Design review of a nanobody against Hda

The target is Hda from Alteromonadaceae, the regulatory inactivator of the bacterial replication initiator DnaA.

Target sequence: MTSQLTIDFAVDKLRSFDNFFVEENEALVDALKRFVAKELCAPSDSLFYLHGSAGLGKSHLLEAVCQMGTELGLRCQYVPVASFINMQPEITFGMEAADILCIDDIGLVEKSQVWQEALFDLVNRVIEQGHKIIFSSQFSARESQLSLADLESRLEWGETWKIKELDDEQQIRLLQFRANCKGMSISNDVAQYIHHRLSRDIASIIECLDSLDAQSLAEQRKLTIPFIKTVMDW

Starting nanobody sequence: QVQLVESGGGLVQPGGSLRLSCAASRSLSSFIMMGWYRQAPGKERESVASHWMGGLIGYADSVKGRFTISRDNAKNTVYLQMNSLKPEDTAVYYCTTFSRITRKESWGQGTQVTVSS

Here is the predicted structure of the unmutated complex.
Amino acid sequence: MTSQLTIDFAVDKLRSFDNFFVEENEALVDALKRFVAKELCAPSDSLFYLHGSAGLGKSHLLEAVCQMGTELGLRCQYVPVASFINMQPEITFGMEAADILCIDDIGLVEKSQVWQEALFDLVNRVIEQGHKIIFSSQFSARESQLSLADLESRLEWGETWKIKELDDEQQIRLLQFRANCKGMSISNDVAQYIHHRLSRDIASIIECLDSLDAQSLAEQRKLTIPFIKTVMDW
Amino acid sequence: QVQLVESGGGLVQPGGSLRLSCAASRSLSSFIMMGWYRQAPGKERESVASHWMGGLIGYADSVKGRFTISRDNAKNTVYLQMNSLKPEDTAVYYCTTFSRITRKESWGQGTQVTVSS
């Protein structure tokens, strides 16, 4: 085994299945765990497609898959499309060597025929190696704007799951849950303030938390409305 | 804010070697990817090498077998060992990262590599 496992997870093991806001998504989490552990019986067993609105935790779940796979001794690779979309497609050569490859936000390639072809070829190489690949997107494969039909067909080949939307009360609980995972403390009243100020847009709420986390000092992890107003320029 | 500082560039003759370094202001475990890009005069910026959080390493075809990317987590530093350098390798070399936390890329200021006799 390589020594890569000793360094990759020391700081950010917070993105696990144990700290995901499960709520009504217990079946999805169970399906992902089974996907990581299962033996492959057919080529379609290699594929898993996850979709849902921004901010619901798609990236968290993909990283959790990688953490679980690594604990089981598998080679896992998490690859957000944003990290390579400005690279040459040949950068994908060799990614099929991962036992589990997680490609986050595949919708970003909708404007690039070259990348759609490269990802189709990558999927085929993963299948040929008997390895696993998970995709995520905001939309189902059928609803996507992908122009390459061969790629769209591959994305539909395995399991497809949608992360369930959250109502207002669940979004407030999500906000508090995510803040607590970052080591920040926010009261229900502060969480309601943030939720209302951002017009119930969960993606904006998550971005707000990231900004607050980046600006807060360790000794100032109890967040107040005046601090939030200052950081967000409200 | 991630700060990236490249060093190790310079003038070298064809066939020579250079080792580029990129020191990061944060632990390397906070990055999904660290890599090297280059841009020659009048050309588009192109990827050279990438080192991914899961241990995957990628190289451009033009440098395979000649360049090696590596990292030292204790020093928060990524290296690019460049051997058998050719005039075509002349470029400004940039270190880049993609943050696991912010989901944003960061770039260094670049270091000049010139391969000429």

The site centres on an Hda strand running from Cys76 to Pro80. Hda Ala82, Ser83 and Met87 extend it into an uncharged surface, and Hda Asp8, Asp12 and Glu63 supply an acidic region. Numbering is sequential along each chain and follows no antibody scheme. Every structure and outcome here is predicted, and no binding measurements are involved. Each mutation is made in the nanobody and compared with the working design, the best so far, which at first is the starting sequence.

1. Under Arg103His, in CDR3, predicted binding is impaired. The arginine forms a salt bridge with Hda Glu63 and both packs against and hydrogen-bonds to Hda Tyr78, although it lies near the like charge of Hda Arg15. The variant cannot be placed reliably. Histidine is shorter and mostly neutral, so it probably gives up more attraction than it relieves repulsion.

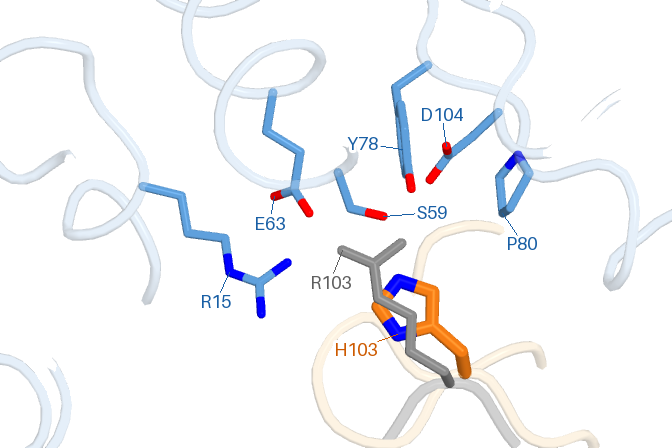
Arg103His laid onto the working design's pose, with the old side chain gray, the new one orange, and Hda residues including Arg15, Glu63 and Tyr78 blue. Each close-up shows one of several predicted models, with close polar atoms joined by dashes; the discussion ignores those that don't recur across predictions.

2. The Phe98Asn variant, also in CDR3, is expected to lose affinity. The phenylalanine rests on Hda Pro80, Ala82 and Ser83, small residues that suit a flat, nonpolar ring. No dependable pose emerges with asparagine, which is plausibly too small and polar to cover them.

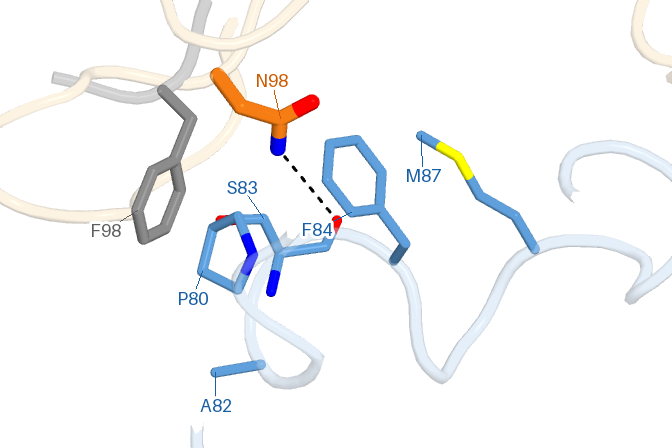
Phe98Asn beside Hda Pro80, Ala82 and Ser83.

3. Arg100Tyr, in CDR3, seems to hurt modelled binding. The arginine lies against Hda Asp12 and Glu63 and forms salt bridges with both. The variant's placement is uncertain, but tyrosine offers bulk without positive charge, which likely suits this acidic pair poorly.

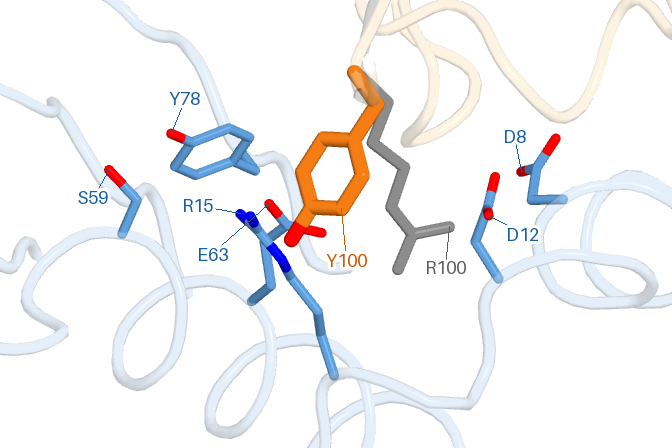
Arg100Tyr laid onto the working design's pose, near Hda Asp12, Arg15 and Glu63.

4. With Gly58Leu, in CDR2, computed binding is weaker. The glycine only grazes Hda Ile91, and the variant gives no trustworthy pose, so the contacts do not explain the loss. Leucine may crowd the interface or restrict the backbone.

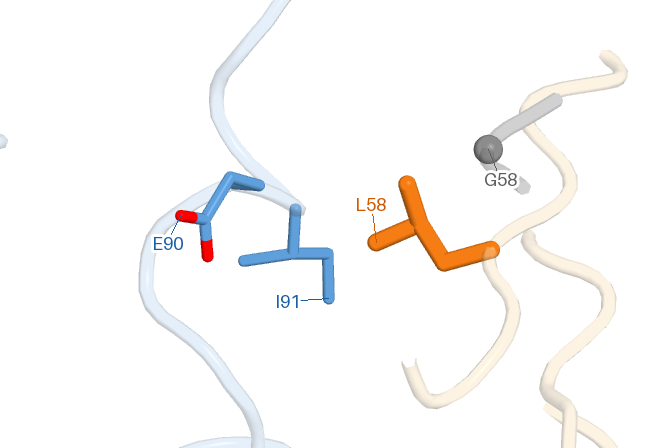
Gly58Leu beside Hda Glu90 and Ile91.

5. The Trp52Thr variant, in CDR2, is predicted to lose affinity. Tryptophan spans a largely hydrophobic patch formed by Hda Val79, Ser83, Phe84 and Met87. The threonine variant finds no convincing position, presumably because so small a side chain leaves much of that patch uncovered.

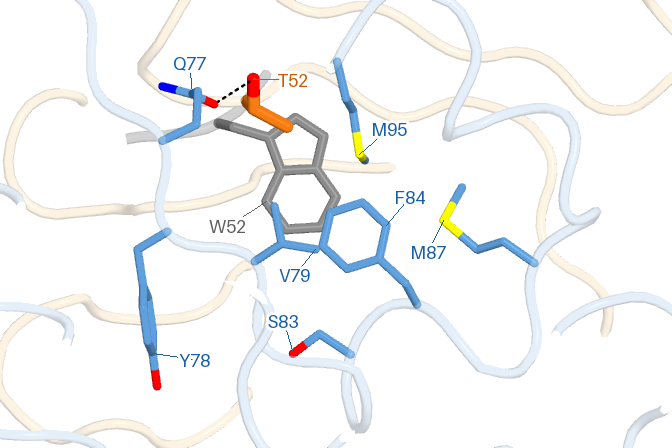
Trp52Thr among Hda Val79, Ser83, Phe84 and Met87.

6. Gly54Pro, in CDR2, appears to harm predicted binding. The glycine backbone hydrogen-bonds to Hda Gln77. Proline has no amide hydrogen and stiffens the loop, either of which could disrupt that arrangement, though the variant's pose is too uncertain to tell.

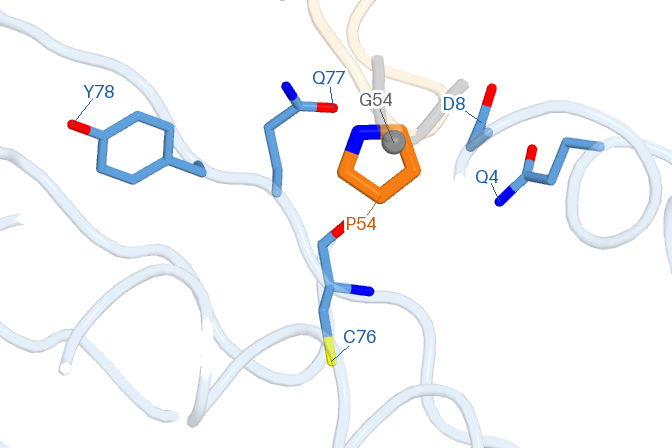
Gly54Pro laid onto the working design's pose, near Hda Cys76, Gln77 and Tyr78.

7. Under Phe98Met, modelled binding is impaired. The ring's packing against Hda Pro80, Ala82 and Ser83 gives way to a poorly defined complex. Since methionine is also nonpolar, this suggests that the shape and rigidity of the ring matter as well as its hydrophobicity.

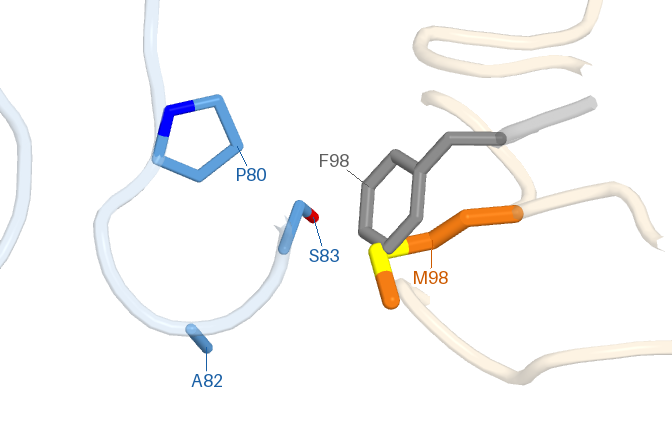
Phe98Met beside Hda Pro80, Ala82 and Ser83.

8. The Arg103Tyr variant is expected to bind less tightly. Tyrosine could in principle pack against Hda Tyr78, as arginine does, but it cannot form the salt bridge with Hda Glu63. As with histidine, no reliable pose is found, and an aromatic ring seems a poor substitute for a long cation.

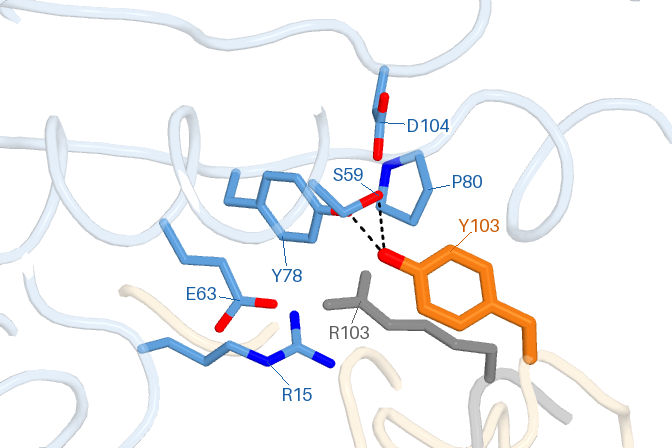
Arg103Tyr near Hda Glu63, Tyr78 and Asp104.

9. Arg100Asn seems to hurt computed binding. Asparagine is polar but has neither the reach nor the charge with which arginine engages Hda Asp12 and Glu63. That is the likely cause, although the new contacts cannot be established. The starting sequence remains the working design.

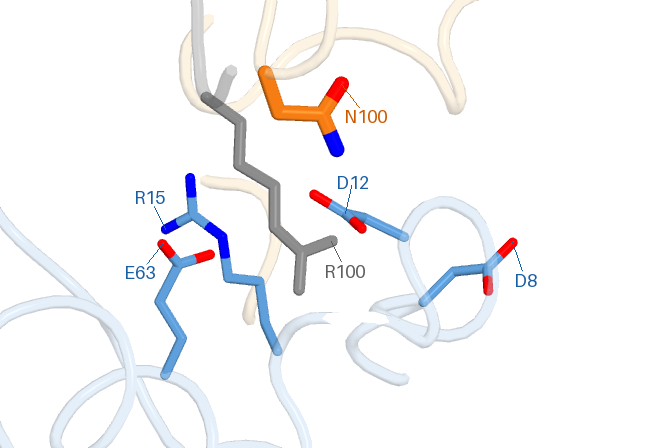
Arg100Asn near Hda Asp8, Asp12 and Glu63.

10. With Glu105Asn, in CDR3, predicted binding is greatly improved. The glutamate only brushes Hda Asn86, and the asparagine makes similarly slight contact with Hda Ala82. Elsewhere, binder Trp52 loses its packing against Hda Phe84. These contacts do not account for the gain. Removing a negative charge may help against a partly acidic site, or the loop may settle differently. The mutation is carried forward in the working design.

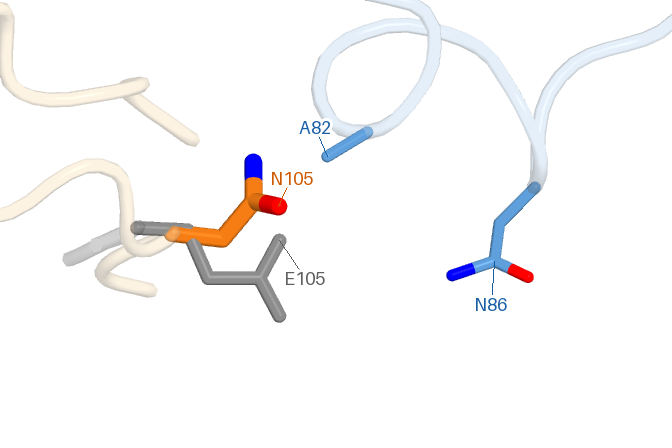
Glu105Asn beside Hda Ala82 and Asn86.

11. The Arg100Gln variant is predicted to lose much of its affinity. In the new working design, the arginine forms a salt bridge with Hda Glu63, whereas the glutamine variant cannot be positioned with confidence. Tyrosine, asparagine and glutamine differ in size but are all neutral, which points to charge as the important property.

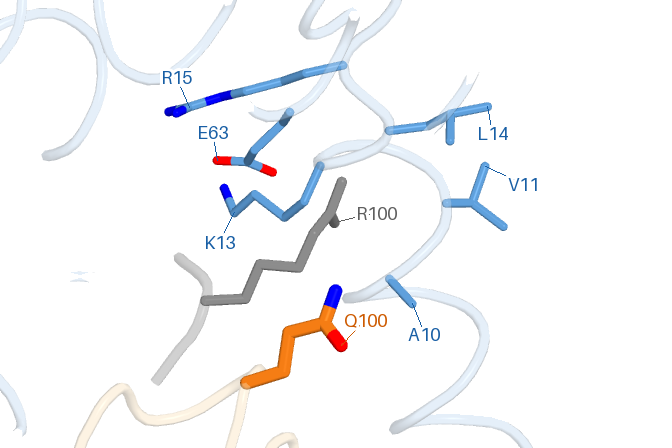
Arg100Gln near Hda Lys13, Arg15 and Glu63.

12. Arg103Tyr, now made alongside binder Asn105, seems to hurt modelled binding severely. Here the arginine's contact is a hydrogen bond to Hda Tyr78, and tyrosine again leaves the pose unresolved. The loss occurs even with no salt bridge to break at this position, so arginine's reach and hydrogen-bonding geometry may count along with its charge.

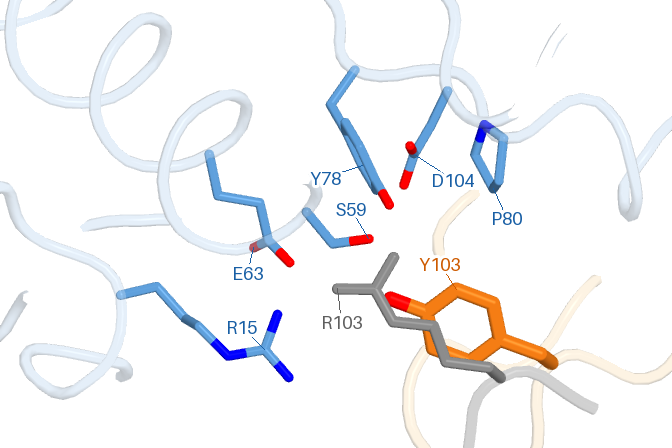
Arg103Tyr with Hda Tyr78, Pro80 and Asp104.

13. Under Trp52Phe, computed binding is improved. In the working design, tryptophan contacts Hda Val79, Met87, Ile91 and Met95 and hydrogen-bonds to Hda Ser83. Phenylalanine keeps only the first three of these contacts, and the nanobody shifts. Binder Ser50 now packs against Hda Met87 while binder Tyr37 ceases to, and binder Ile101 reaches Hda Asp210. The smaller ring may allow a better overall fit while still covering the hydrophobic patch. Phe52 joins Asn105 in the working design.

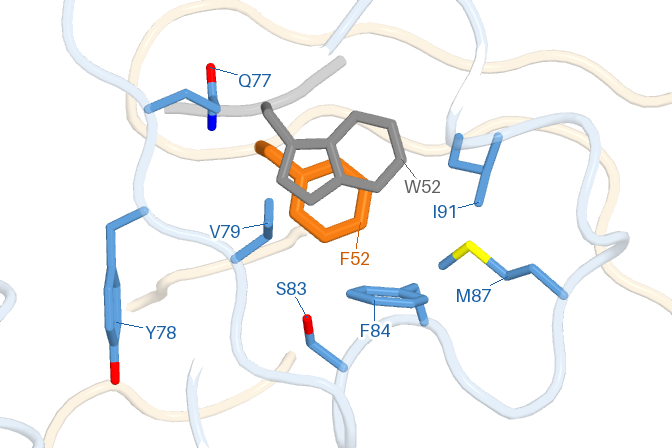
Trp52Phe among Hda Val79, Met87 and Ile91.

14. The Phe52Asn variant is expected to lose affinity sharply. Packing against Hda Val79, Met87 and Ile91 is replaced by glancing contact with Hda Gln77, Tyr78 and Val79. As the pose moves, binder Met53 loses its backbone hydrogen bond to Hda Gln77 and binder Ile101 leaves Hda Asp210. The binder's framework residues Tyr37 and Ser47 gain hydrogen bonds to the backbone of Hda Asn86 and Gln88, respectively, and Tyr37 returns to Hda Met87. These gains apparently cannot replace the ring, consistent with the result for threonine.

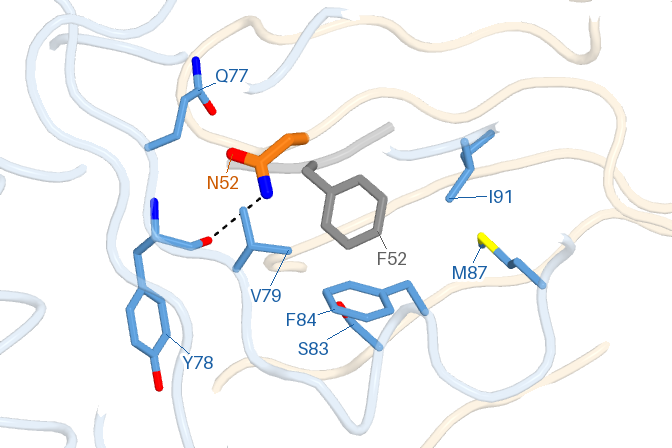
Phe52Asn near Hda Gln77, Tyr78, Val79 and Met87.

15. Phe98Ala appears to do great harm to predicted binding. Where the ring covers Hda Pro80, Ala82 and Ser83, alanine scarcely reaches the serine, and the nanobody changes position. Lost packing is the probable cause, and with asparagine and methionine also faring worse, the aromatic ring looks important.

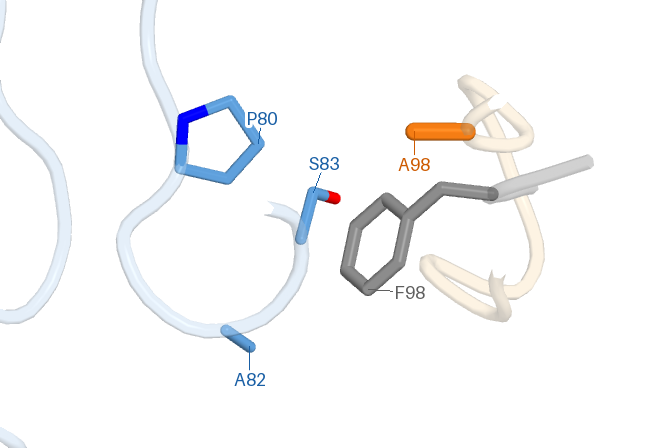
Phe98Ala beside Hda Pro80, Ala82 and Ser83.

16. With Gly54Glu, modelled binding is impaired. The glycine now only skims Hda Asp8, Phe9, Cys76 and Gln77, whereas glutamate packs along Hda Cys76, Gln77 and Tyr78 and hydrogen-bonds to the glutamine. The pose shifts, and binder Ser47 gains a hydrogen bond to Hda Gln88. However, binder Phe52 leaves Hda Met87 and Ile91, binder Met53 loses its backbone bond to Hda Gln77, and binder Asp61 approaches the like charge of Hda Glu90. These costs seem to outweigh the added contacts.

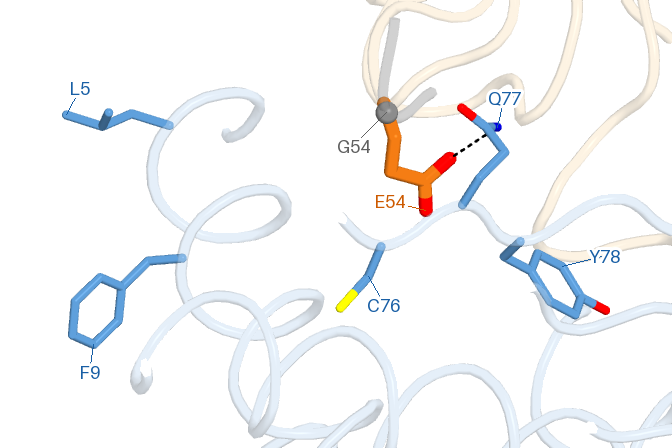
Gly54Glu beside Hda Cys76, Gln77 and Tyr78.

17. The Leu56Phe variant, in CDR2, is predicted to gain affinity. Phenylalanine keeps the leucine's backbone hydrogen bond to Hda Gln77 and its packing against Hda Gln77 and Met95, and extends onto Hda Phe93 and Gly94. Binder Phe52 loses its packing against Hda Ile91, but the broader coverage at position 56 probably more than compensates. The mutation is kept.

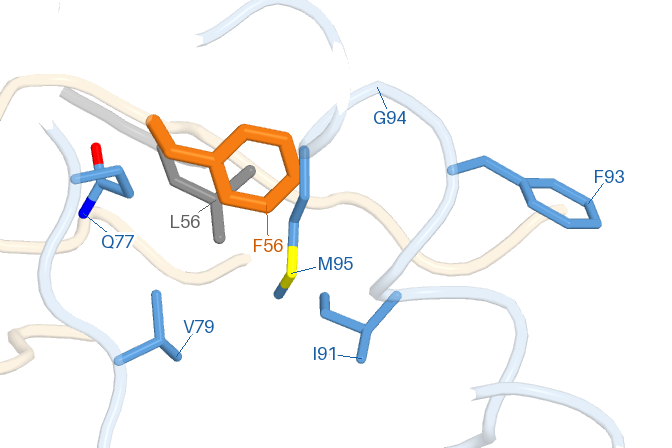
Leu56Phe among Hda Gln77, Phe93, Gly94 and Met95.

The best design overall is design 17, which combines Trp52Phe, Leu56Phe and Glu105Asn. Its interface is modelled with confidence, and its predicted binding is far better than that of the starting nanobody.

Final nanobody sequence: QVQLVESGGGLVQPGGSLRLSCAASRSLSSFIMMGWYRQAPGKERESVASHFMGGFIGYADSVKGRFTISRDNAKNTVYLQMNSLKPEDTAVYYCTTFSRITRKNSWGQGTQVTVSS

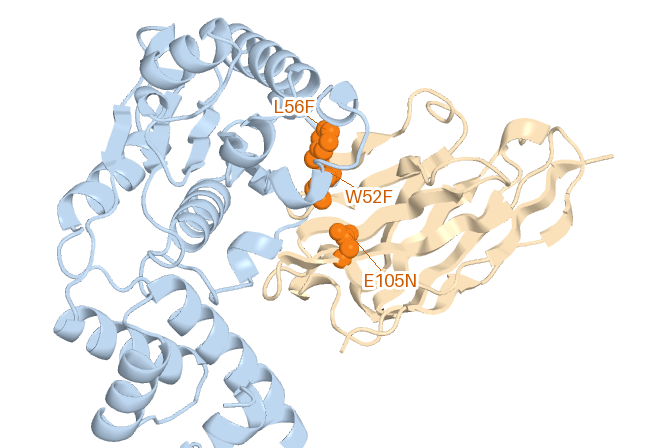
The final complex, with Hda pale blue, the nanobody pale orange, and the side chains from Trp52Phe, Leu56Phe and Glu105Asn as orange spheres.

The predictions favor a binder that covers Hda's uncharged surface with aromatic rings: Phe52 on Hda Val79 and Met87, Phe56 on Hda Phe93, Gly94 and Met95, and Phe98 on Hda Pro80, Ala82 and Ser83. Size needs to match each position, since phenylalanine does better than the larger tryptophan at 52 and the smaller leucine at 56. They also favor two arginines in CDR3. In the final model, binder Arg100 pairs with Hda Asp12 and Glu63, while binder Arg103 pairs with Hda Asp104 and hydrogen-bonds to Hda Tyr78. At binder position 105, asparagine is strongly preferred to glutamate, for reasons the contacts leave open.

The backbone of binder residues 53 and 56 hydrogen-bonds to Hda Gln77. Binder Ile32 on Hda Tyr78 and Pro80, binder Met33 on Hda Met87, and binder Arg71 paired with Hda Asp8 appear in both the starting and final models, though no mutation tests them. The predictions argue against neutral replacements for the CDR3 arginines, nonaromatic residues at 52 or 98, proline or glutamate in place of binder Gly54, and leucine in place of binder Gly58.